# Mutating a nanobody against GAF domain-containing protein A

An isoleucine on a strand of GAF domain-containing protein A, from Dictyostelium discoideum, offers a binder two things: a hydrophobic side chain to cover and a backbone to hydrogen-bond with. Lysines and glutamates surround it.

Target sequence: MAEDLEISKGSKEEQYENLLPQIEGLLTGENNQIANLANVTAALKEQFNFFWVGFYLVDTENELVLAPFQGPIACTRIRKGRGVCGTAWQQEKTLIVPDVEKFPGHIACSSLSKSEIVLPLYKQGNIIGVLDVDSDKLNSFDEIDEKYLTQILKLLDN

Starting nanobody: QLQLQESGPGLVKPSETLSLTCTVSGGSISISDYTWGWIRQPPGKGLEWIGHIYGSGRPYYNPSLENRVTISVDTSKNQFSLKLSSVTAADTAVYYCARGPPYITISSPPDFDYRGQGTLVTVSS

In silico complex, binder last:
């Protein structure tokens, strides 16, 4: 039997609040990292229709590699300290980018991306990758996205 | 050439408000998409991020200070300011204004790439 995600309307905060327990339910009892990353990106894409949402995982000490995602094809590898994802990894900080064209050293994996949020992904206190979310509109992300995406990422820390 | 210059009183009494202004020359706060911020260095300690603002939007503060800090922009004077209320001797430091990159960090500092010479503010009776 297929699981159906309950899509909600309302404020961004209300939509995240409704989504969070459903994501927790999807992850409960599953230990496979690939499966869990894939379901998180699918749930986020279905609720918010982000232009692109996906993970990059640390592959070597100097490179991220593309992991499960939703949206157009993307860059396969990103160097530490390069682009928004590489900078978020290096600095271990959530970066909110209101206009990607203004970001120094921006990696243009898609010309339609206009704004972006990138969050570090941790496992037991160690950074193992990033969540990257792109919009085709300027200034699409704020502190509400950081708050709730951080909580979603903590569900993956098992 | 971009230059940042701090100004304000060097002596502030305990419980009062520390107030500093940063004058930006060689660039425009209102047109540019940089972050503008304040950092400080207490005697014998490392640099501490106070807060920053993206363009002329809303400010973002160090959580340890956010109850007492206000950062604002005056685009007509090409200046941004710091107010730190209810100061104590622990707020004695060299204060720097700074420019950071064109992205937002909410609870942590951005990578500031330019800063002023700094101004010592002493909190003393």
């Amino acid at each position: 039997m297929a699981e159906d995600l309950e899509i909600s309307k309302g404020s961004k905060e209300e939509q995240y609040e409704n989504l969070l327990p459903q994501i927790e339910g999807l992850l409960t009892g599953e230990n496979n990292q690939i499966a869990n990353l894939a379901n998180v990106t699918a749930a986020l894409k279905e609720q918010f229709n982000f232009f692109w949402v996906g993970f990059y995982l640390v592959d070597t000490e100097n490179e991220l590699v593309l992991a499960p995602f939703q949206g157009p094809i993307a860059c396969t590898r990103i160097r530490k300290g390069r682009g928004v994802c590489g900078t978020a990894w290096q600095q271990e900080k959530t970066l909110i980018v209101p206009d990607v064209e203004k970001f120094p050293g921006h990696i243009a994996c898609s010309s339609l991306s206009k704004s972006e949020i990138v969050l570090p992904l941790y496992k037991q206190g160690n950074i193992i990758g990033v969540l990257d979310v792109d919009s085709d509109k300027l200034n699409s992300f704020d502190e509400i996205d950081e708050k709730y995406l951080t909580q979603i990422l903590k569900l993956l820390d098992n | 050439q971009l230059q940042l210059q701090e100004s304000g009183p060097g002596l502030v009494k305990p419980s009062e408000t520390l107030s500093l202004t940063c004058t930006v020359s060689g660039g425009s706060i209102s047109i540019s998409d940089y972050t503008w911020g304040w950092i400080r260095q207490p005697p014998g300690k490392g640099l501490e991020w106070i807060g920053h603002i993206y363009g002329s939007g809303r400010p973002y503060y160090n959580p340890s200070l956010e109850n007492r800090v206000t950062i604002s922009v005056d685009t007509s004077k090409n200046q941004f300011s710091l107010k730190l209320s209810s100061v104590t001797a622990a707020d004695t430091a060299v204060y720097y204004c700074a420019r950071g990159p064109p992205y937002i960090t909410i609870s942590s500092p951005p990578d500031f790439d330019y800063r002023g010479q700094g101004t010592l503010v002493t909190v003393s009776s």

That isoleucine is target Ile96, and the nanobody's CDR3 loop lies along its strand, with support from CDR1 and CDR2. Numbering is sequential along each chain rather than by an antibody scheme, and every mutation is in the binder. All structures and effects on binding here come from computation, not experiment. Each mutant is built on and compared with the running best, initially the starting nanobody.

Mutant 1 has lysine in place of Arg58, leucine in place of Tyr103, lysine in place of Ile106 and glutamate in place of Pro109. The original residues' target partners include Glu143, Leu95, Ile96 and Lys93, respectively. It scores far below the start. The model cannot place it reliably, so contacts offer no explanation.

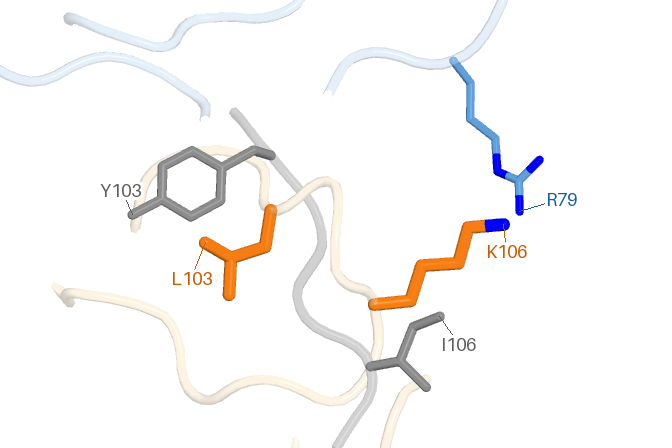
Leucine in place of Tyr103 and lysine in place of Ile106, with the old binder overlaid on the new pose, old side chains gray, new ones orange and target Arg79 blue. Here and below, any dashes link polar atoms that lie close in one sampled model; a bond that most other predictions lack is treated as absent in the text.

Mutant 2 puts glutamine in place of Ser108, a CDR3 residue that grazes target Lys93. Predicted affinity is about the same. Glutamine rests against Lys93, but binder Ile104 loses its packing with target Ile96, perhaps cancelling any gain.

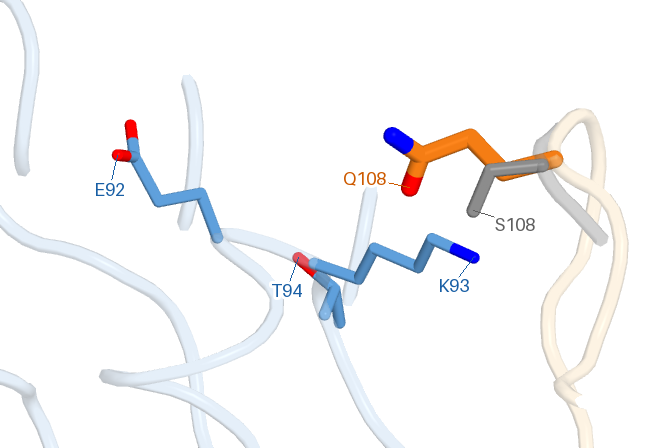
Glutamine in place of Ser108, with target Glu92, Lys93 and Thr94.

Mutant 3 carries glutamine in place of Pro109 in CDR3, whose backbone hydrogen-bonds to target Lys93. By the model, it is less likely to bind. That bond survives, but binder Ile104 no longer packs against target Ile96, suggesting that a longer side chain here disturbs the loop.

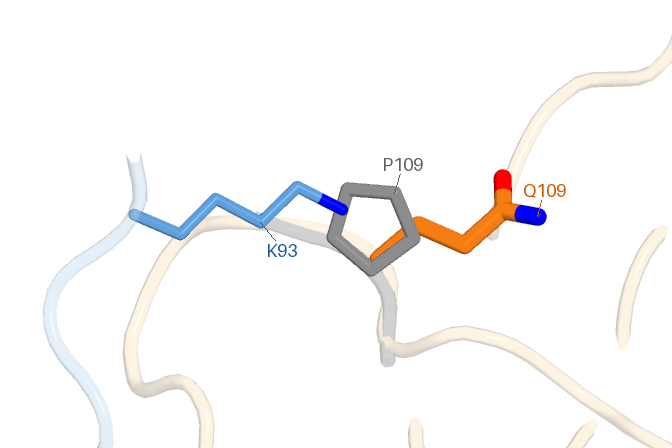
Glutamine in place of Pro109, beside target Lys93.

Mutant 4 has tyrosine in place of Pro102, where CDR3 meets target Lys102 and Pro104. It is inferior by the score. Tyrosine reaches target Val97, Pro98, Asp99 and Lys102, but binder Asp33 loses its salt bridge to Lys102 and binder Tyr54 leaves Pro98. The ring may displace better contacts than it makes.

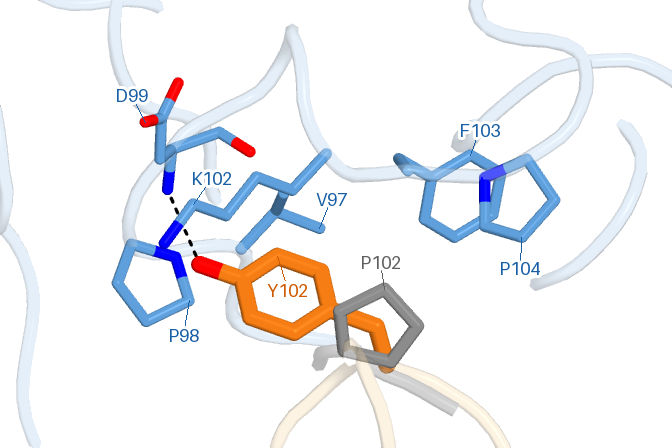
Tyrosine in place of Pro102, among target Val97, Pro98, Asp99 and Lys102.

Mutant 5 sets tyrosine in place of Pro109, the backbone partner of target Lys93. Predicted affinity is much lower. No dependable complex emerges; the ring may be too bulky for this part of the loop.

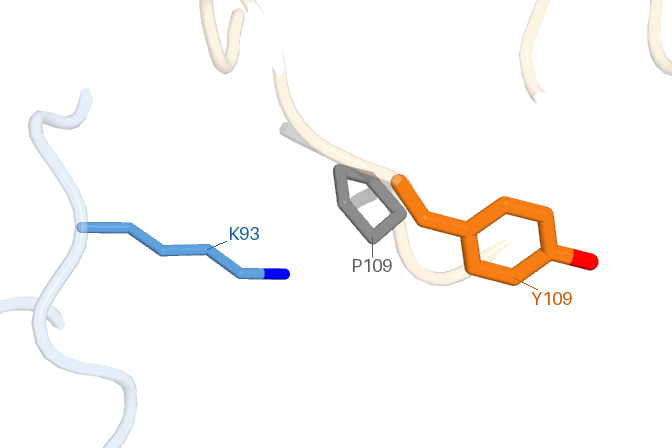
Tyrosine in place of Pro109, with target Lys93.

Mutant 6 combines tyrosine in place of Pro102, phenylalanine in place of Tyr103, lysine in place of Ile106 and glutamate in place of Ser108. This stretch spans the target from Lys102 past Leu95 to Glu146. The model finds it far less likely to bind. Its placement is uncertain, and although tyrosine at 102 is unfavorable alone, the blame cannot be apportioned.

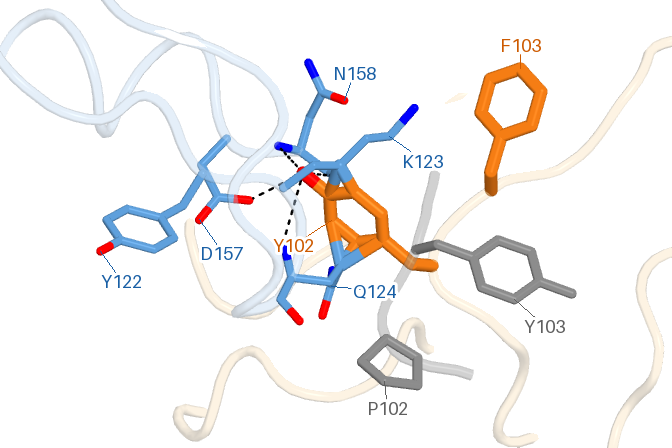
Tyrosine in place of Pro102 and phenylalanine in place of Tyr103, with the old binder overlaid on the new pose near target Tyr122, Lys123 and Gln124.

Mutant 7 has glutamine in place of Asp33, leucine in place of Tyr54, phenylalanine in place of Ile104 and histidine in place of Ile106. Drawn from all three CDRs, the original residues hold target Lys102, Pro98 and Ile96, among others. It is greatly inferior by the score. No reliable structure results, possibly because several supports change together.

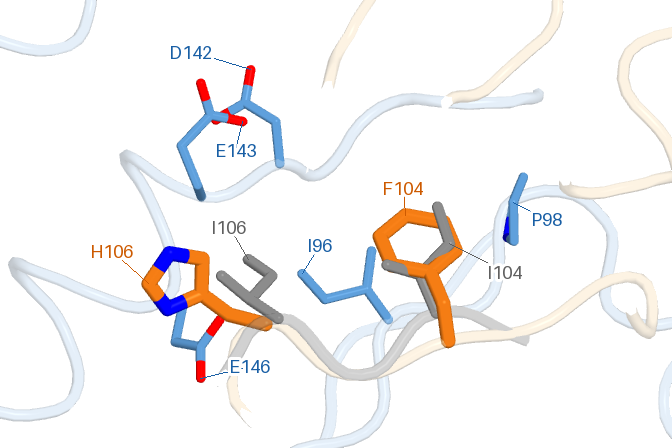
Phenylalanine in place of Ile104 and histidine in place of Ile106, with target Ile96, Pro98 and Glu146.

Mutant 8 puts leucine in place of Tyr103, which hydrogen-bonds to target Gln91 and lies against target Leu95, Val97 and Phe103. It scores about level with the start. Leucine still touches Leu95 and Phe103, so hydrophobic contact seems to matter more than the hydrogen bond.

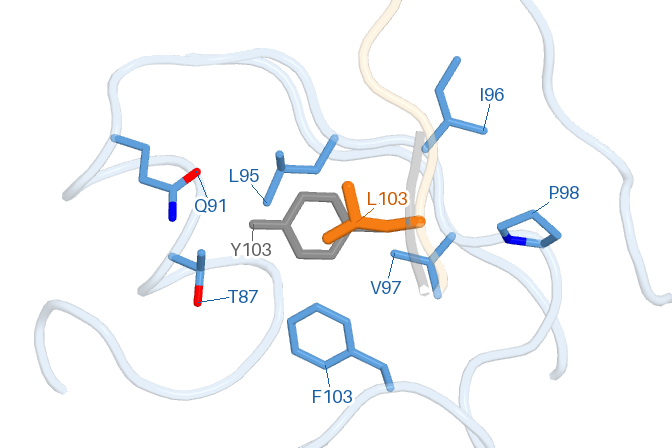
Leucine in place of Tyr103, with target Gln91, Leu95, Val97 and Phe103.

Mutant 9 carries serine in place of Ile106, which contacts target Ile96, Glu143 and Glu146. Predicted affinity is lower. Serine and neighboring binder Ser107 both hydrogen-bond to Glu146, but position 106 no longer covers Ile96. Polar bonds apparently do not repay the lost hydrophobic packing.

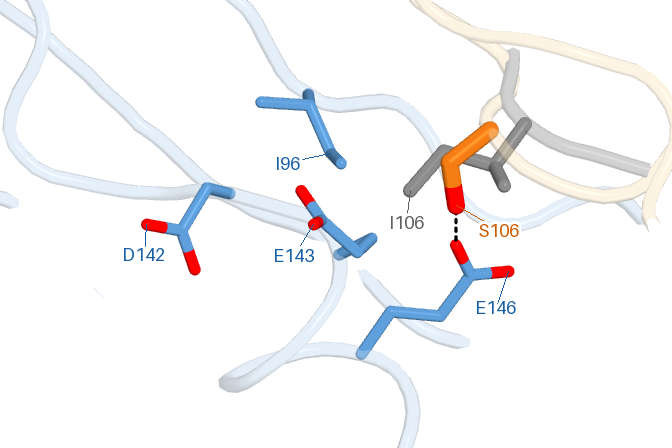
Serine in place of Ile106, with target Ile96, Glu143 and Glu146.

Mutant 10 has alanine in place of Pro102, the neighbor of target Lys102 and Pro104. By the model, it is about as likely to bind. Alanine keeps the Lys102 contact while binder Pro101 takes over Pro104, so the proline ring appears dispensable.

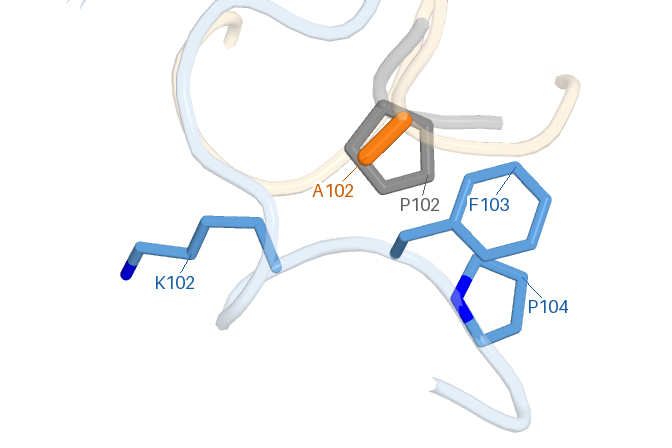
Alanine in place of Pro102, beside target Lys102, Phe103 and Pro104.

Mutant 11 brings phenylalanine in place of Ile31, isoleucine in place of Thr105, serine in place of Ile106 and arginine in place of Pro109. The first two originally make little or no contact; the others engage target Ile96 and Lys93. It scores far below the start. There is no trustworthy pose, though serine at 106 and large residues at 109 are each unfavorable alone.

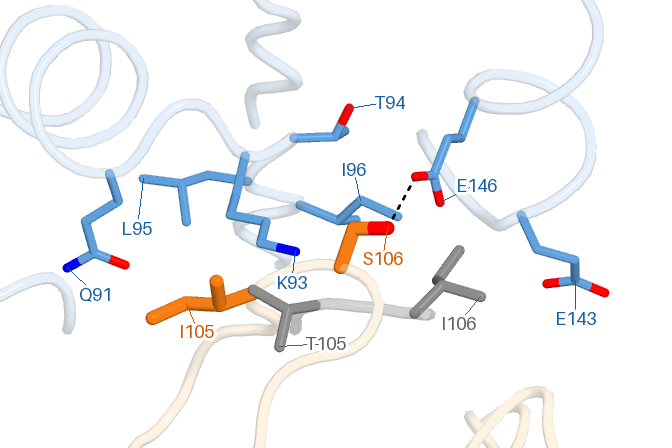
Serine in place of Ile106 and isoleucine in place of Thr105, with target Lys93 through Ile96.

Mutant 12 puts valine in place of Thr105, which brushes target Lys93, Thr94 and Leu95. Predicted affinity is slightly higher, and this becomes the running best. The contacts are unchanged and do not explain the gain, though a methyl group may suit the vicinity of Leu95 better than a hydroxyl.

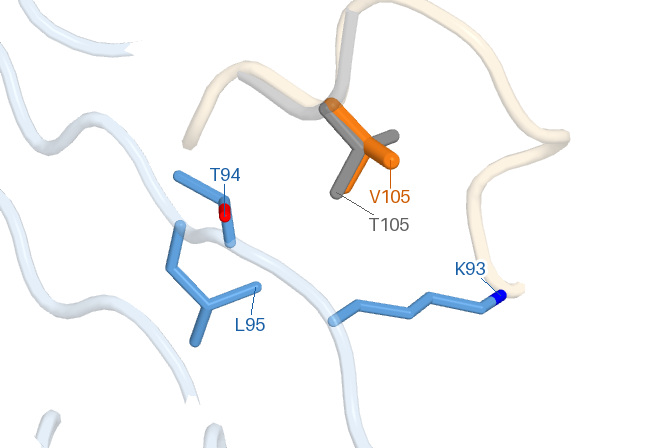
Valine in place of Thr105, with target Lys93, Thr94 and Leu95.

Mutant 13 has valine in place of Ile106, which sits against target Ile96, Glu143 and Glu146. The score hardly moves, and the mutation is not kept. Valine still covers Ile96 and adds a backbone hydrogen bond with target Thr94, perhaps offset by binder Ile104 losing target Pro98.

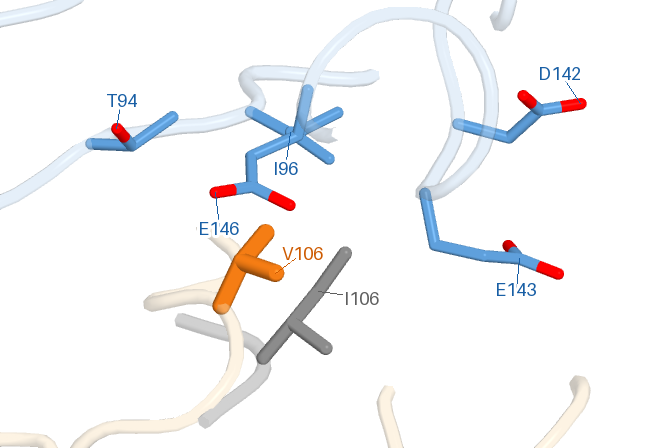
Valine in place of Ile106, with target Thr94, Ile96 and Glu146.

Mutant 14 combines serine in place of Ile31, phenylalanine in place of Tyr54, valine in place of Ile106 and aspartate in place of Ser108. In that order, the old residues skim target Lys102, touch Pro98, cover Ile96 and graze Lys93. It is superior by the score, and all four mutations join the running best. Asp108 forms a salt bridge with target Lys93, Val106 pairs with the backbone of target Thr94, and binder Arg58 moves from target Glu143 to Asn139 and Phe141. The new charge pair is a plausible contributor, but no mutant isolates it.

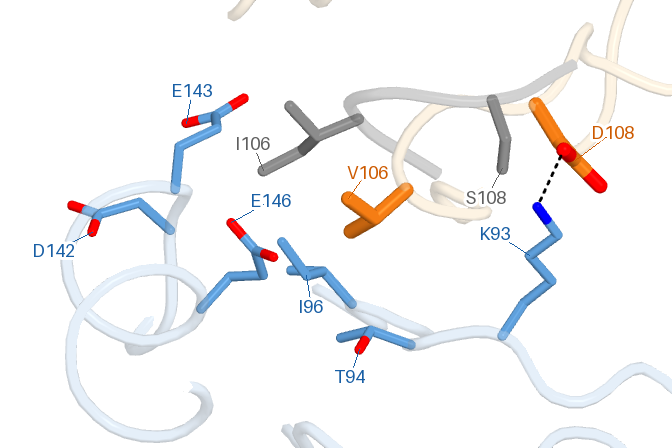
Valine in place of Ile106 and aspartate in place of Ser108, with target Lys93, Thr94 and Ile96.

Mutant 15 sets tyrosine in place of Val106, which nestles among target Thr94, Ile96 and Glu146. It is much less likely to bind, by the model. No convincing pose is found, probably because the ring overfills the space between strand and helix.

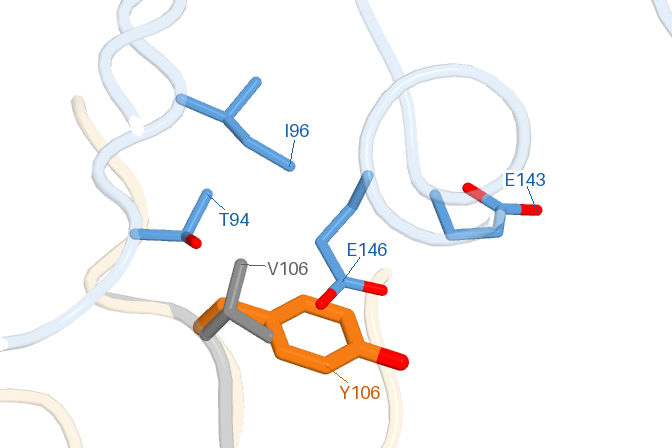
Tyrosine in place of Val106, with target Thr94, Ile96 and Glu146.

Mutant 16 has serine in place of Ile29, tyrosine in place of Phe54, threonine in place of Val105 and proline in place of Val106. Ile29 has no lasting contact, Phe54 touches target Pro98, and the valines line target Lys93 through Ile96. Predicted affinity is essentially unchanged, so the running best stands. Proline keeps valine's packing but cannot donate its backbone hydrogen bond; binder Arg58 regains its salt bridge to target Glu143, which may compensate.

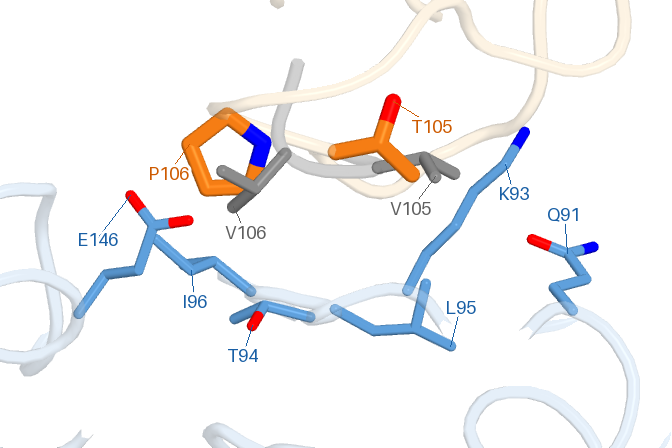
Proline in place of Val106 and threonine in place of Val105, along target Lys93 through Ile96.

Mutant 17 carries glycine in place of Pro102, isoleucine in place of Val105, serine in place of Val106 and glycine in place of Asp108. The old residues' target partners include Lys102, Leu95, Ile96 and Lys93, respectively. It scores far below the running best. Its pose is unresolved; lost packing, a lost charge and two flexible glycines could all contribute.

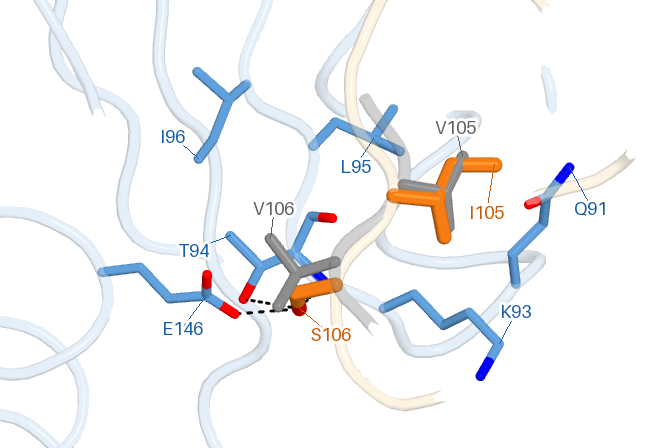
Serine in place of Val106 and isoleucine in place of Val105, with target Lys93, Leu95 and Ile96.

Mutant 18 puts alanine in place of Pro109, which by now has no persistent target contact. It scores slightly above the running best and replaces it. Alanine makes no steady contact either, but binder Tyr103 gains packing with target Leu95, hinting at a small adjustment of the loop.

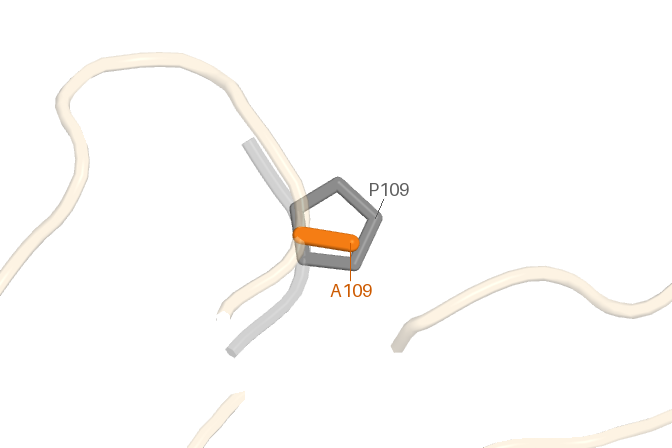
Alanine in place of Pro109, with no target residue near enough to draw.

Mutant 19 has leucine in place of Val105, which now rests against target Lys93 and Leu95. Predicted affinity is lower. Leucine keeps both contacts, but binder Asp108 loses its salt bridge to Lys93, perhaps because the longer side chain nudges the lysine aside.

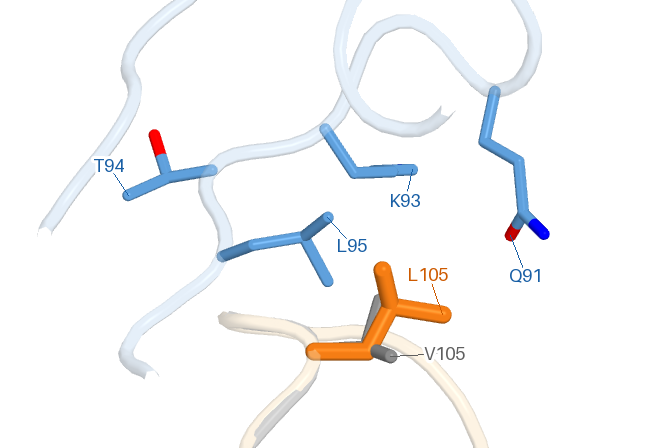
Leucine in place of Val105, with target Lys93, Thr94 and Leu95.

The overall best is mutant 18, with far higher predicted affinity than the start. It carries Ser31, Phe54, Val105, Val106, Asp108 and Ala109.

Final sequence: QLQLQESGPGLVKPSETLSLTCTVSGGSISSSDYTWGWIRQPPGKGLEWIGHIFGSGRPYYNPSLENRVTISVDTSKNQFSLKLSSVTAADTAVYYCARGPPYIVVSDAPDFDYRGQGTLVTVSS

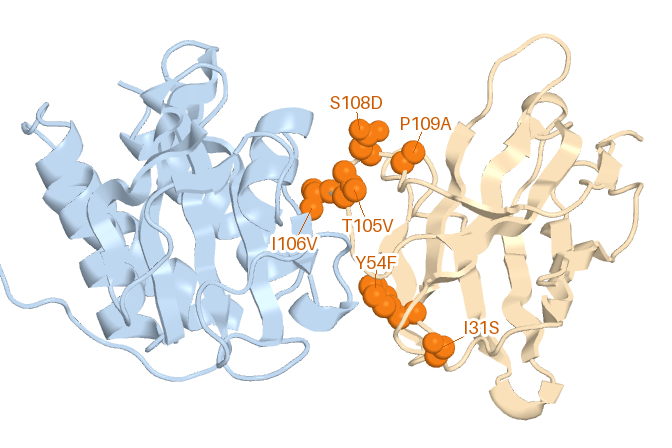
The whole final complex, with the target pale blue, the binder pale orange and side chains that differ from the start as orange spheres.

Against this target, the predictions favor a CDR3 whose backbone pairs with target Ile96 and Thr94 through binder positions 104 and 106. Position 106 needs a compact hydrophobic side chain over Ile96, such as valine or isoleucine. Valine has a slight edge at 105, and either tyrosine or leucine at 103 covers target Leu95 and Phe103. Around this core, the best model has an aromatic residue at 54 on target Pro98, Arg58 bonded to target Asn139 and Phe141, and aspartates at 33 and 108 facing target Lys102 and Lys93, though their separate contributions are untested.

The predictions favor keeping binder positions 102 and 109 small, as proline or alanine. They disfavor leucine at 105 and serine or tyrosine at 106, as well as new contacts gained at the cost of the salt bridges to the target's two lysines.